# Exploring a nanobody's interface with a YgiT family zinc finger protein

The target was a YgiT family zinc finger protein, or possibly one domain of it. The binding site spanned a helix with both acidic and hydrophobic side chains, neighbouring strands, and an acidic loop leading into the helix. The binder was a nanobody that reached this surface with its three variable loops, CDR1, CDR2 and CDR3.

Target sequence: MKEQQIHWCDKCNKEVQFEEDKHFIERDETLTFKGETVTVIGAKIPVCHVCNNEITDEKLDTKIMQSAIKLWEEKTGKRFK

Starting nanobody: QVQLVESGGGLVQAGDSLRLSCAASGRISSIYSSGWFRQALGKEREFVAVINAVDGSTYYTDSVKGRFTISRDNAKNTVYLQMNSLKPEDTAVYYCARLRFSTRNVALNASRVIYWGQGTQVTVSS

Computed backbone of the complex, before any changes:
Amino acid sequence: MKEQQIHWCDKCNKEVQFEEDKHFIERDETLTFKGETVTVIGAKIPVCHVCNNEITDEKLDTKIMQSAIKLWEEKTGKRFK
Amino acid sequence: QVQLVESGGGLVQAGDSLRLSCAASGRISSIYSSGWFRQALGKEREFVAVINAVDGSTYYTDSVKGRFTISRDNAKNTVYLQMNSLKPEDTAVYYCARLRFSTRNVALNASRVIYWGQGTQVTVSS
């Protein structure tokens, strides 16, 4: 069974149901680490299914961060840590 | 439920210092960056400062550089803004914010803020 979660939506001012495989939008996400900018292509950004405002989901957001760190290491030739 | 609560605002004289605090109620992951925005009467909400959750780097709007310092205590899930040498033009409601990943573009764009605090008034009289 898919795990169902409850997340806070600041715009709706309430908790909303969240499903990781449904409640996201895709966009390119630009991040800067230690002065270098990278872009994660097609990042899945969690959204509220009621109002489409951005919300947090640790699993989806961690995937974006991990992709960005990998791109940063490729761009700079350095280890992030 | 996630709620950000600012404290430390007030009425002060030009040249004074204030320290704002922002405590999170509820669980917010440490992967999210923390920032401060402010809104003066009749103006748009503007970026003030951000601390990047991943590398700890900080960015400031030009008008506060050298006077304001953002810091974070991860153990207390609390973010601070030390405001020194306050000027009347610093008068505003100050909002604590959480952001998905700090970039210069995200830090300058209030539309990318995920969680806002309720705001605390800072008034600096001449």

Residues are numbered sequentially along each chain, without an antibody numbering scheme. All structures and binding effects were computed, not measured. A script chose the changes, and each step was built on and compared with the best design so far.

## CDR3 beside the target's strands

Step 1 put alanine in place of the binder's Ser102, and predicted binding went up. The serine had only grazed the target's Thr32, whereas the alanine formed a backbone-to-backbone hydrogen bond with it. The binder's Arg104 and Arg112 also gained hydrogen bonds along that stretch. Since alanine's side chain cannot hydrogen bond, it probably helped by letting the loop settle differently. Ala102 was carried forward.

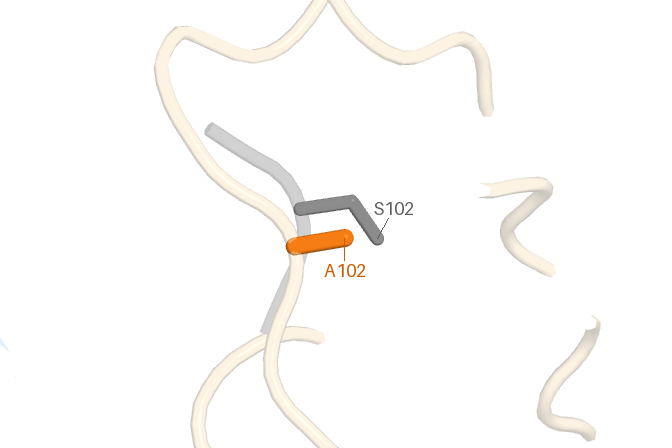
Alanine in place of Ser102, with no target residue near enough to draw; close-ups show old side chains in gray, new ones in orange and target residues in blue. Here and below, any dashes link polar atoms that lie close in one sampled model; some don't hold up in repeat predictions, and the text doesn't count them.

## The acidic loop and the helix

Step 2 tried tryptophan in place of Tyr32 and asparagine in place of Tyr59. The binder's predicted hold became far looser, with no reliable binding pose. Its Tyr32 had rested against the target's Thr56 and Asp61, hydrogen bonding to the latter, while Tyr59 was peripheral. Tryptophan may have been too bulky, though neither change was tested alone.

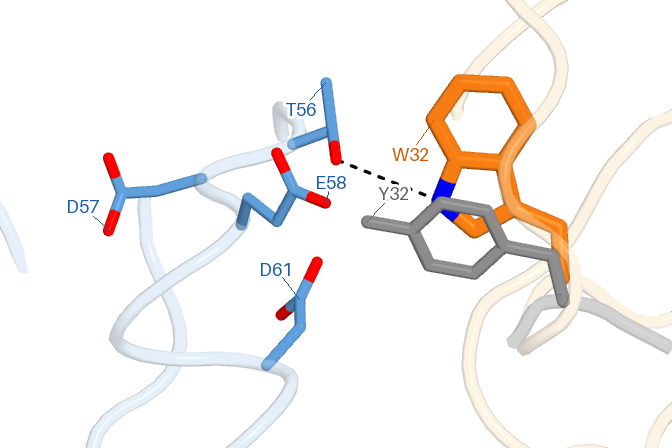
Tryptophan in place of Tyr32, with the target's Thr56, Asp57, Glu58 and Asp61.

For step 3, methionine in place of Tyr59 and valine in place of Arg100, the prediction was a large loss of affinity. The model could not place the binder with confidence. Arg100 had formed salt bridges with the target's Glu54 and Asp61, hydrogen bonded to the Ile55 backbone, and lain against Ile45 and Pro46. Short, uncharged valine cannot supply those polar links, making it the likelier culprit.

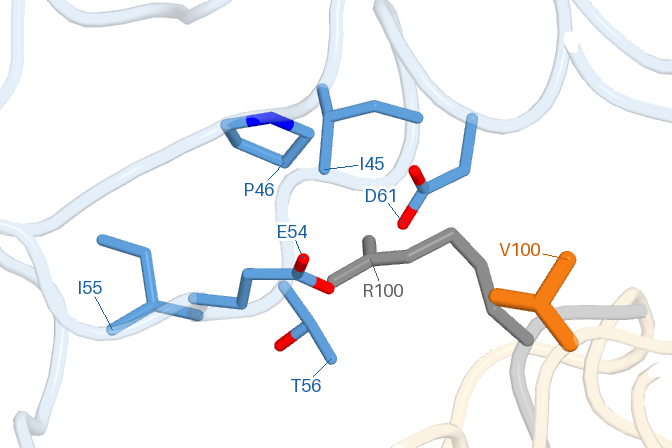
Valine in place of Arg100, laid onto the earlier design's pose, with the target's Ile45, Pro46, Glu54, Ile55, Thr56 and Asp61.

In step 4, asparagine in place of Tyr32 and tyrosine in place of Thr103 were predicted to make a tighter binder. Asn32 hydrogen bonded to both the target's Thr56 and Asp61, suggesting that a compact amide suited this polar spot. Tyr103 lay against the target's Glu29 and Thr30 and hydrogen bonded to Glu29, where threonine had made only slight contact with the strand. Several hydrogen bonds gained in step 1 disappeared, but both changes were kept.

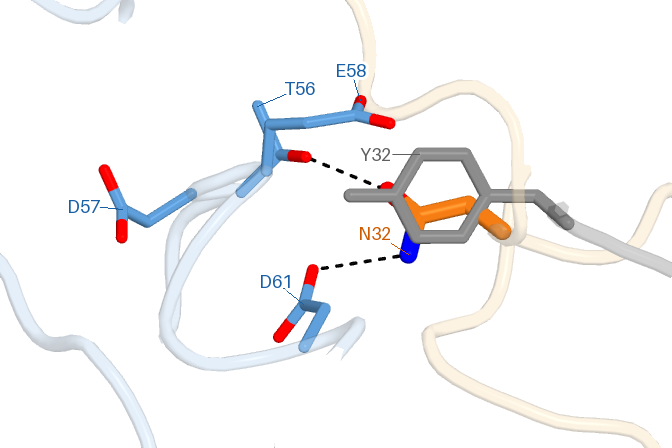
Asparagine in place of Tyr32, with the target's Thr56, Asp57, Glu58 and Asp61.

With glutamate in place of Phe101 and leucine in place of Arg112, the step 5 binder held the target far less firmly in the model, and no dependable pose emerged. Phe101 had nestled against the target's Leu31, Ile64 and Met65, a greasy patch where burying a charge should be costly. Arg112 had touched the target's like-charged Arg27, but any benefit from removing that charge went unseen.

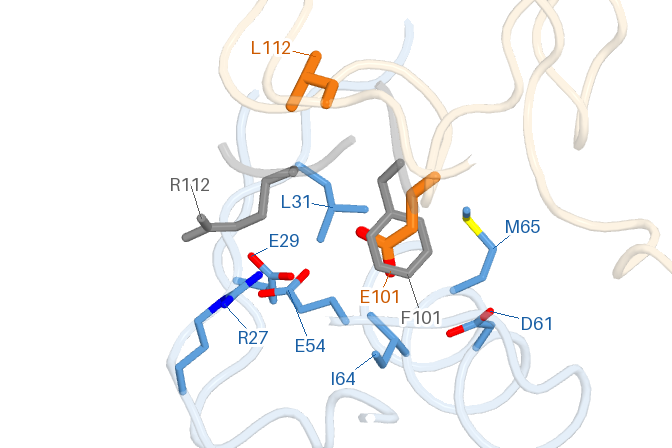
Glutamate in place of Phe101 and leucine in place of Arg112, with the target's Arg27, Glu29, Leu31, Glu54, Asp61, Ile64 and Met65.

## CDR1 and the edges of the site

Step 6 placed alanine at the binder's Ser29 and leucine at Ala110, and predicted binding rose. Ala29 kept a backbone hydrogen bond to the target's Thr56 and contact with Glu58, but gave up serine's hydrogen bond to Glu58. Position 110 had no consistent target contact before or after. The binder's Arg104 came to rest against the target's Thr32, yet the contacts did not clearly explain the gain. Both changes joined the best design so far.

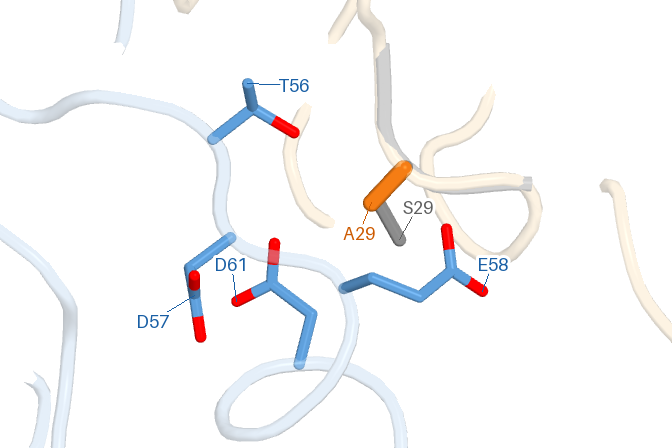
Alanine in place of Ser29, with the target's Thr56, Asp57, Glu58 and Asp61.

Step 7 brought threonine in place of Ala29 and glutamate in place of Tyr115. The modelled grip was much looser, leaving the pose unresolved. Tyr115 had lain against the target's Trp8, Asp10 and Thr56 and hydrogen bonded to the backbone at Trp8 and Thr56. Glutamate removed that ring and may have been repelled by Asp10, though branched threonine could also have crowded CDR1.

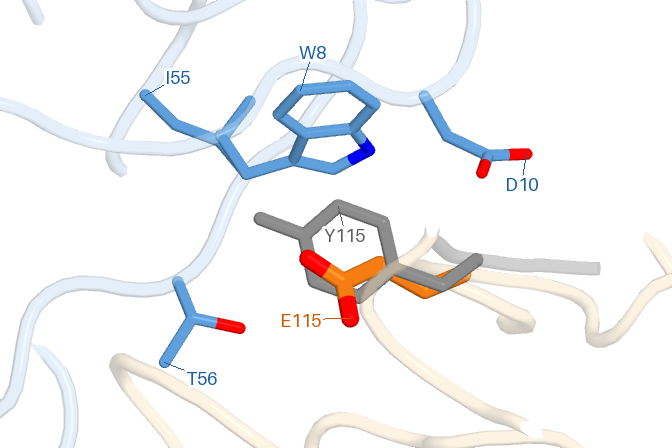
Glutamate in place of Tyr115, with the target's Trp8, Asp10, Ile55 and Thr56.

For methionine in place of Asp55, in step 8, the predicted outcome was a loss of affinity. The binder's aspartate had only skimmed the surface, while methionine pressed against the target's Phe33, Lys34 and Phe80. That extra contact did not pay, perhaps because a negative charge near Lys34 had been useful, or because the binder's Arg104 slipped off the target's Thr32.

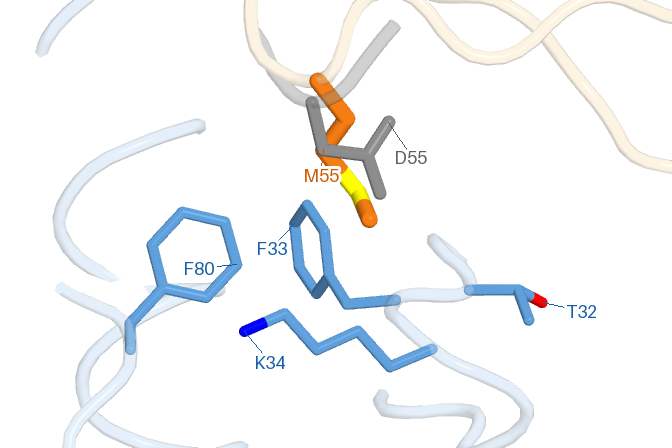
Methionine in place of Asp55, with the target's Thr32, Phe33, Lys34 and Phe80.

In step 9, phenylalanine in place of Arg100 and methionine in place of Tyr115 were predicted to make a far looser binder. No trustworthy pose was found. Both new side chains could offer hydrophobic contact, but neither could plausibly replace the old polar links: arginine's salt bridges to the target's Glu54 and Asp61, and tyrosine's hydrogen bonds to its backbone.

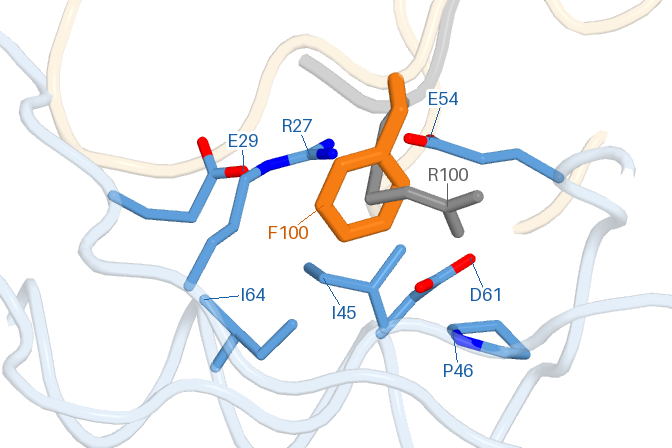
Phenylalanine in place of Arg100, laid onto the earlier design's pose, with the target's Arg27, Glu29, Ile45, Pro46, Glu54, Asp61 and Ile64.

With asparagine in place of Ser30, the step 10 binder was predicted to hold less firmly. Serine had hydrogen bonded to the target's Glu58 through both backbone and side chain, while asparagine made no lasting contact. The binder's Ala29 and Asn32 also lost their hydrogen bonds to the target's Thr56, suggesting that the small hydroxyl had helped seat CDR1.

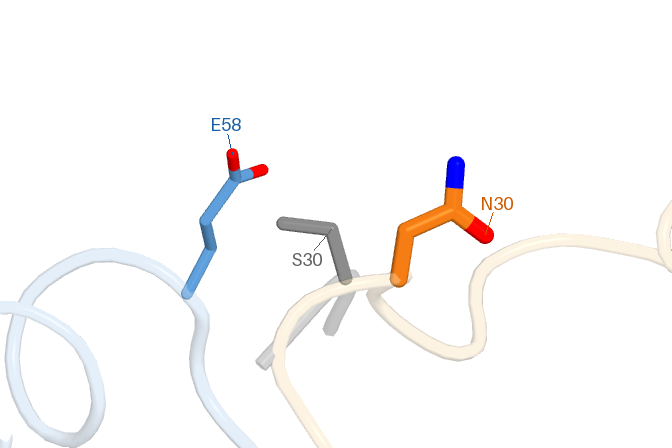
Asparagine in place of Ser30, with the target's Glu58.

## The hydrophobic patch and its neighbours

Step 11 put isoleucine in place of both Val54 and Phe101, and predicted binding fell sharply. The binder's Ile54 touched the target's Met65 and Phe80, just as valine had. Ile101 kept contact with the target's Leu31 and Met65 but no longer reached Ile64. The branched side chain probably filled this patch less well than a flat ring, although the paired changes left that uncertain.

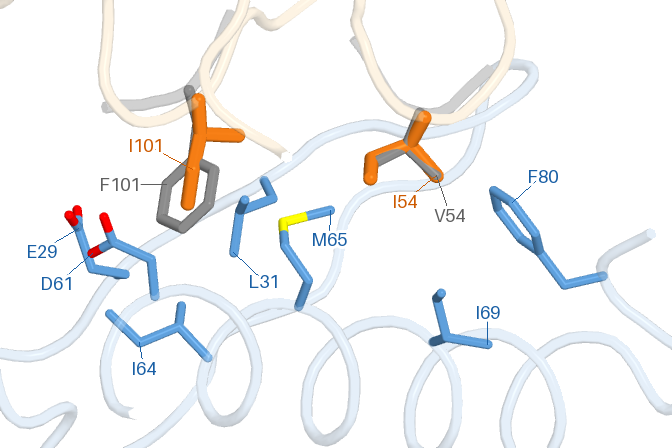
Isoleucine in place of Phe101 and Val54, with the target's Glu29, Leu31, Asp61, Ile64, Met65, Ile69 and Phe80.

Step 12 tried tyrosine in place of Arg100 and arginine in place of Tyr103. The computed hold was far looser, and the binder had no well-defined placement. Gone were Arg100's salt bridges and Tyr103's contacts with the target's Glu29 and Leu31. An arginine further along the loop apparently could not stand in for one positioned at the target's Glu54 and Asp61.

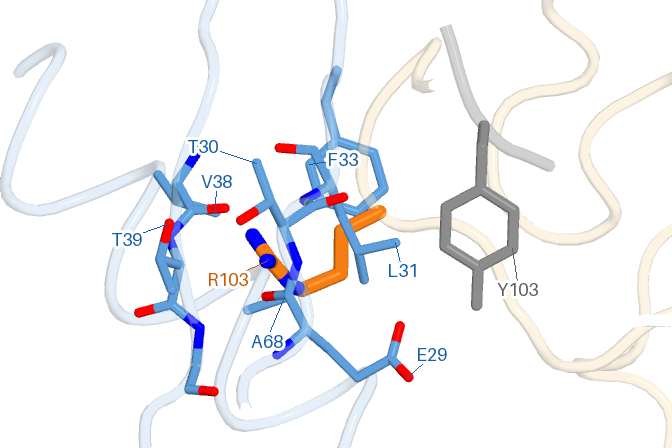
Arginine in place of Tyr103, laid onto the earlier design's pose, with target residues including Glu29, Thr30, Leu31 and Phe33.

Step 13 restored threonine in place of Tyr103, with essentially no predicted change in affinity. Threonine traded the ring's contacts with the target's Glu29 and Leu31 for a hydrogen bond to Thr32, and CDR2 picked up contacts nearby. This hinted that the binder's Asn32 had supplied most of the gain in step 4. Tyr103 stayed in the best design so far.

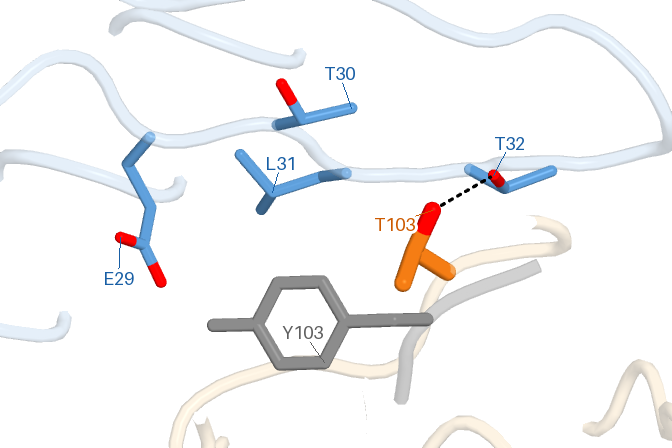
Threonine in place of Tyr103, with the target's Glu29, Thr30, Leu31 and Thr32.

## Between CDR1 and CDR3

In step 14, threonine in place of Ser30 was predicted to make the binder neither tighter nor looser. It preserved serine's hydrogen bonds to the target's Glu58 and added some packing there. Set beside the asparagine result, this suggested that a short side chain with a hydroxyl was what mattered. Serine was retained.

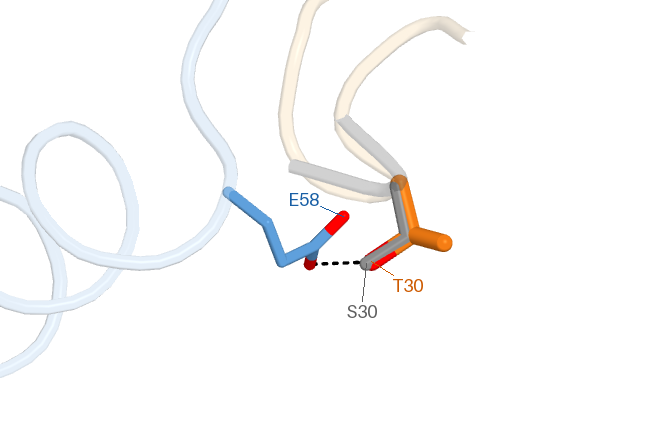
Threonine in place of Ser30, with the target's Glu58.

With serine in place of Ala29 and leucine in place of Phe101, the step 15 binder held far less firmly in the prediction. Leucine still touched the target's Leu31, Ile64 and Met65. CDR1, however, loosened: Ser29 had no stable contact, and the binder's Ser30 and Asn32 lost hydrogen bonds to the target's Glu58 and Asp61, respectively. Either change could have shifted the fit.

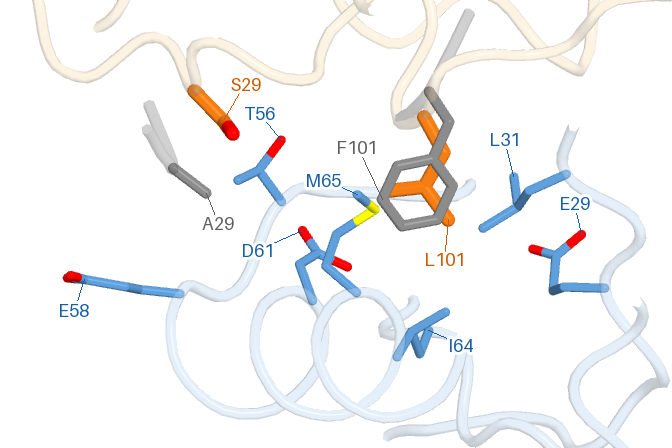
Leucine in place of Phe101 and serine in place of Ala29, with the target's Glu29, Leu31, Thr56, Glu58, Asp61, Ile64 and Met65.

Step 16 used phenylalanine in place of Tyr103 and leucine in place of Arg112, and predicted binding dropped steeply, with no credible pose. Phenylalanine lacked the hydroxyl that had bonded to the target's Glu29, but threonine had managed without that bond. Suspicion therefore fell on Leu112, also present in step 5, although the arginine's contact with the target's like-charged Arg27 offered no explanation.

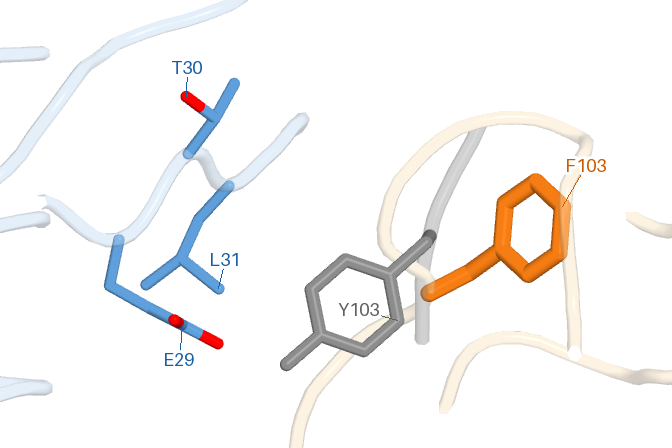
Phenylalanine in place of Tyr103, with the target's Glu29, Thr30 and Leu31.

Step 17 introduced histidine in place of Asn32 and lysine in place of Arg112. The binder's predicted hold was looser. Histidine kept the hydrogen bond to the target's Asp61 but merely leaned on Thr56, and the binder's Ala29 and Ser30 lost their hydrogen bonds. The ring may have displaced CDR1. Lysine, meanwhile, remained near the target's Arg27 without arginine's packing.

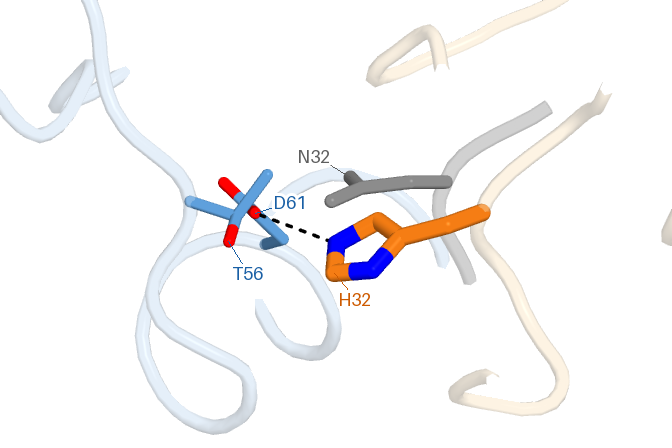
Histidine in place of Asn32, with the target's Thr56 and Asp61.

For step 18, aspartate in place of Arg104, the prediction was a loss of affinity. The binder's arginine had rested against the target's Thr32, which the shorter aspartate hardly reached. Reversing the charge beside a largely acidic site may also have contributed.

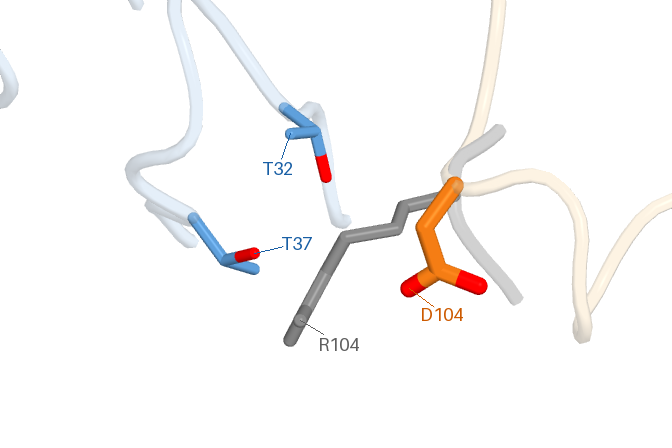
Aspartate in place of Arg104, with the target's Thr32 and Thr37.

In step 19, tyrosine in place of Asn32 and valine in place of Arg104 were predicted to make a much looser binder. Valine kept contact with the target's Thr32, though without a positive charge. Tyrosine, like histidine, hydrogen bonded to the target's Asp61 but not Thr56, and the binder's Ala29 and Ser30 again lost backbone hydrogen bonds. This fitted the idea that a ring unsettled CDR1, without isolating it as the cause.

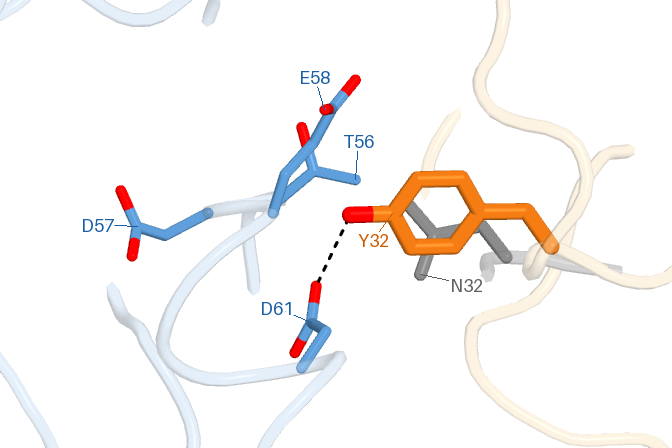
Tyrosine in place of Asn32, with the target's Thr56, Asp57, Glu58 and Asp61.

## What this target wants from a binder

The best design overall came from step 6 and carried Ala29, Asn32, Ala102, Tyr103 and Leu110. It was predicted to bind far better than the starting nanobody, with a confidently modelled interface.

Final nanobody: QVQLVESGGGLVQAGDSLRLSCAASGRIASINSSGWFRQALGKEREFVAVINAVDGSTYYTDSVKGRFTISRDNAKNTVYLQMNSLKPEDTAVYYCARLRFAYRNVALNLSRVIYWGQGTQVTVSS

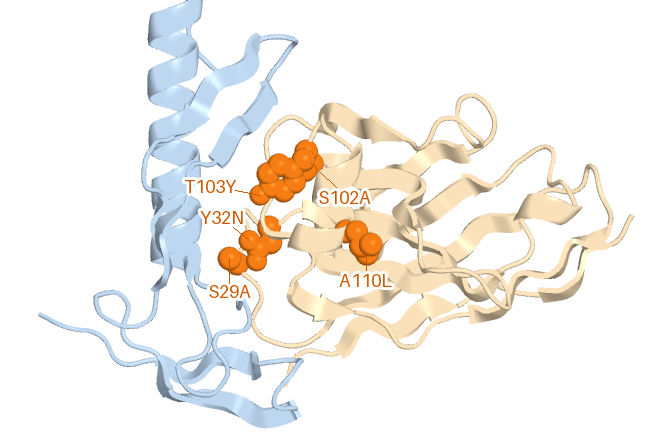
The whole final complex, with the target in pale blue, the binder in pale orange and side chains that differ from the start as orange spheres.

The predictions favor a binder with arginine at 100 to bridge the target's Glu54 and Asp61, phenylalanine at 101 to cover Leu31, Ile64 and Met65, and tyrosine at 115 to lie along Trp8, Asp10 and Thr56. Every variant replacing one of these fared far worse, though each carried a second change.

In CDR1, they favor compact side chains: alanine at 29, serine or threonine at 30 for the target's Glu58, and asparagine at 32 for Thr56 and Asp61. In CDR3, they favor alanine over serine at 102, accept tyrosine or threonine at 103, and support keeping arginine at 104 and, less certainly, 112. The contribution of Leu110 remains unknown.

The predictions argue against rings at binder position 32, asparagine at 30, and acidic residues at 104 and probably 101 and 115. They also discourage adding hydrophobic contact for its own sake, since methionine at 55 touched more of the target yet lowered predicted affinity.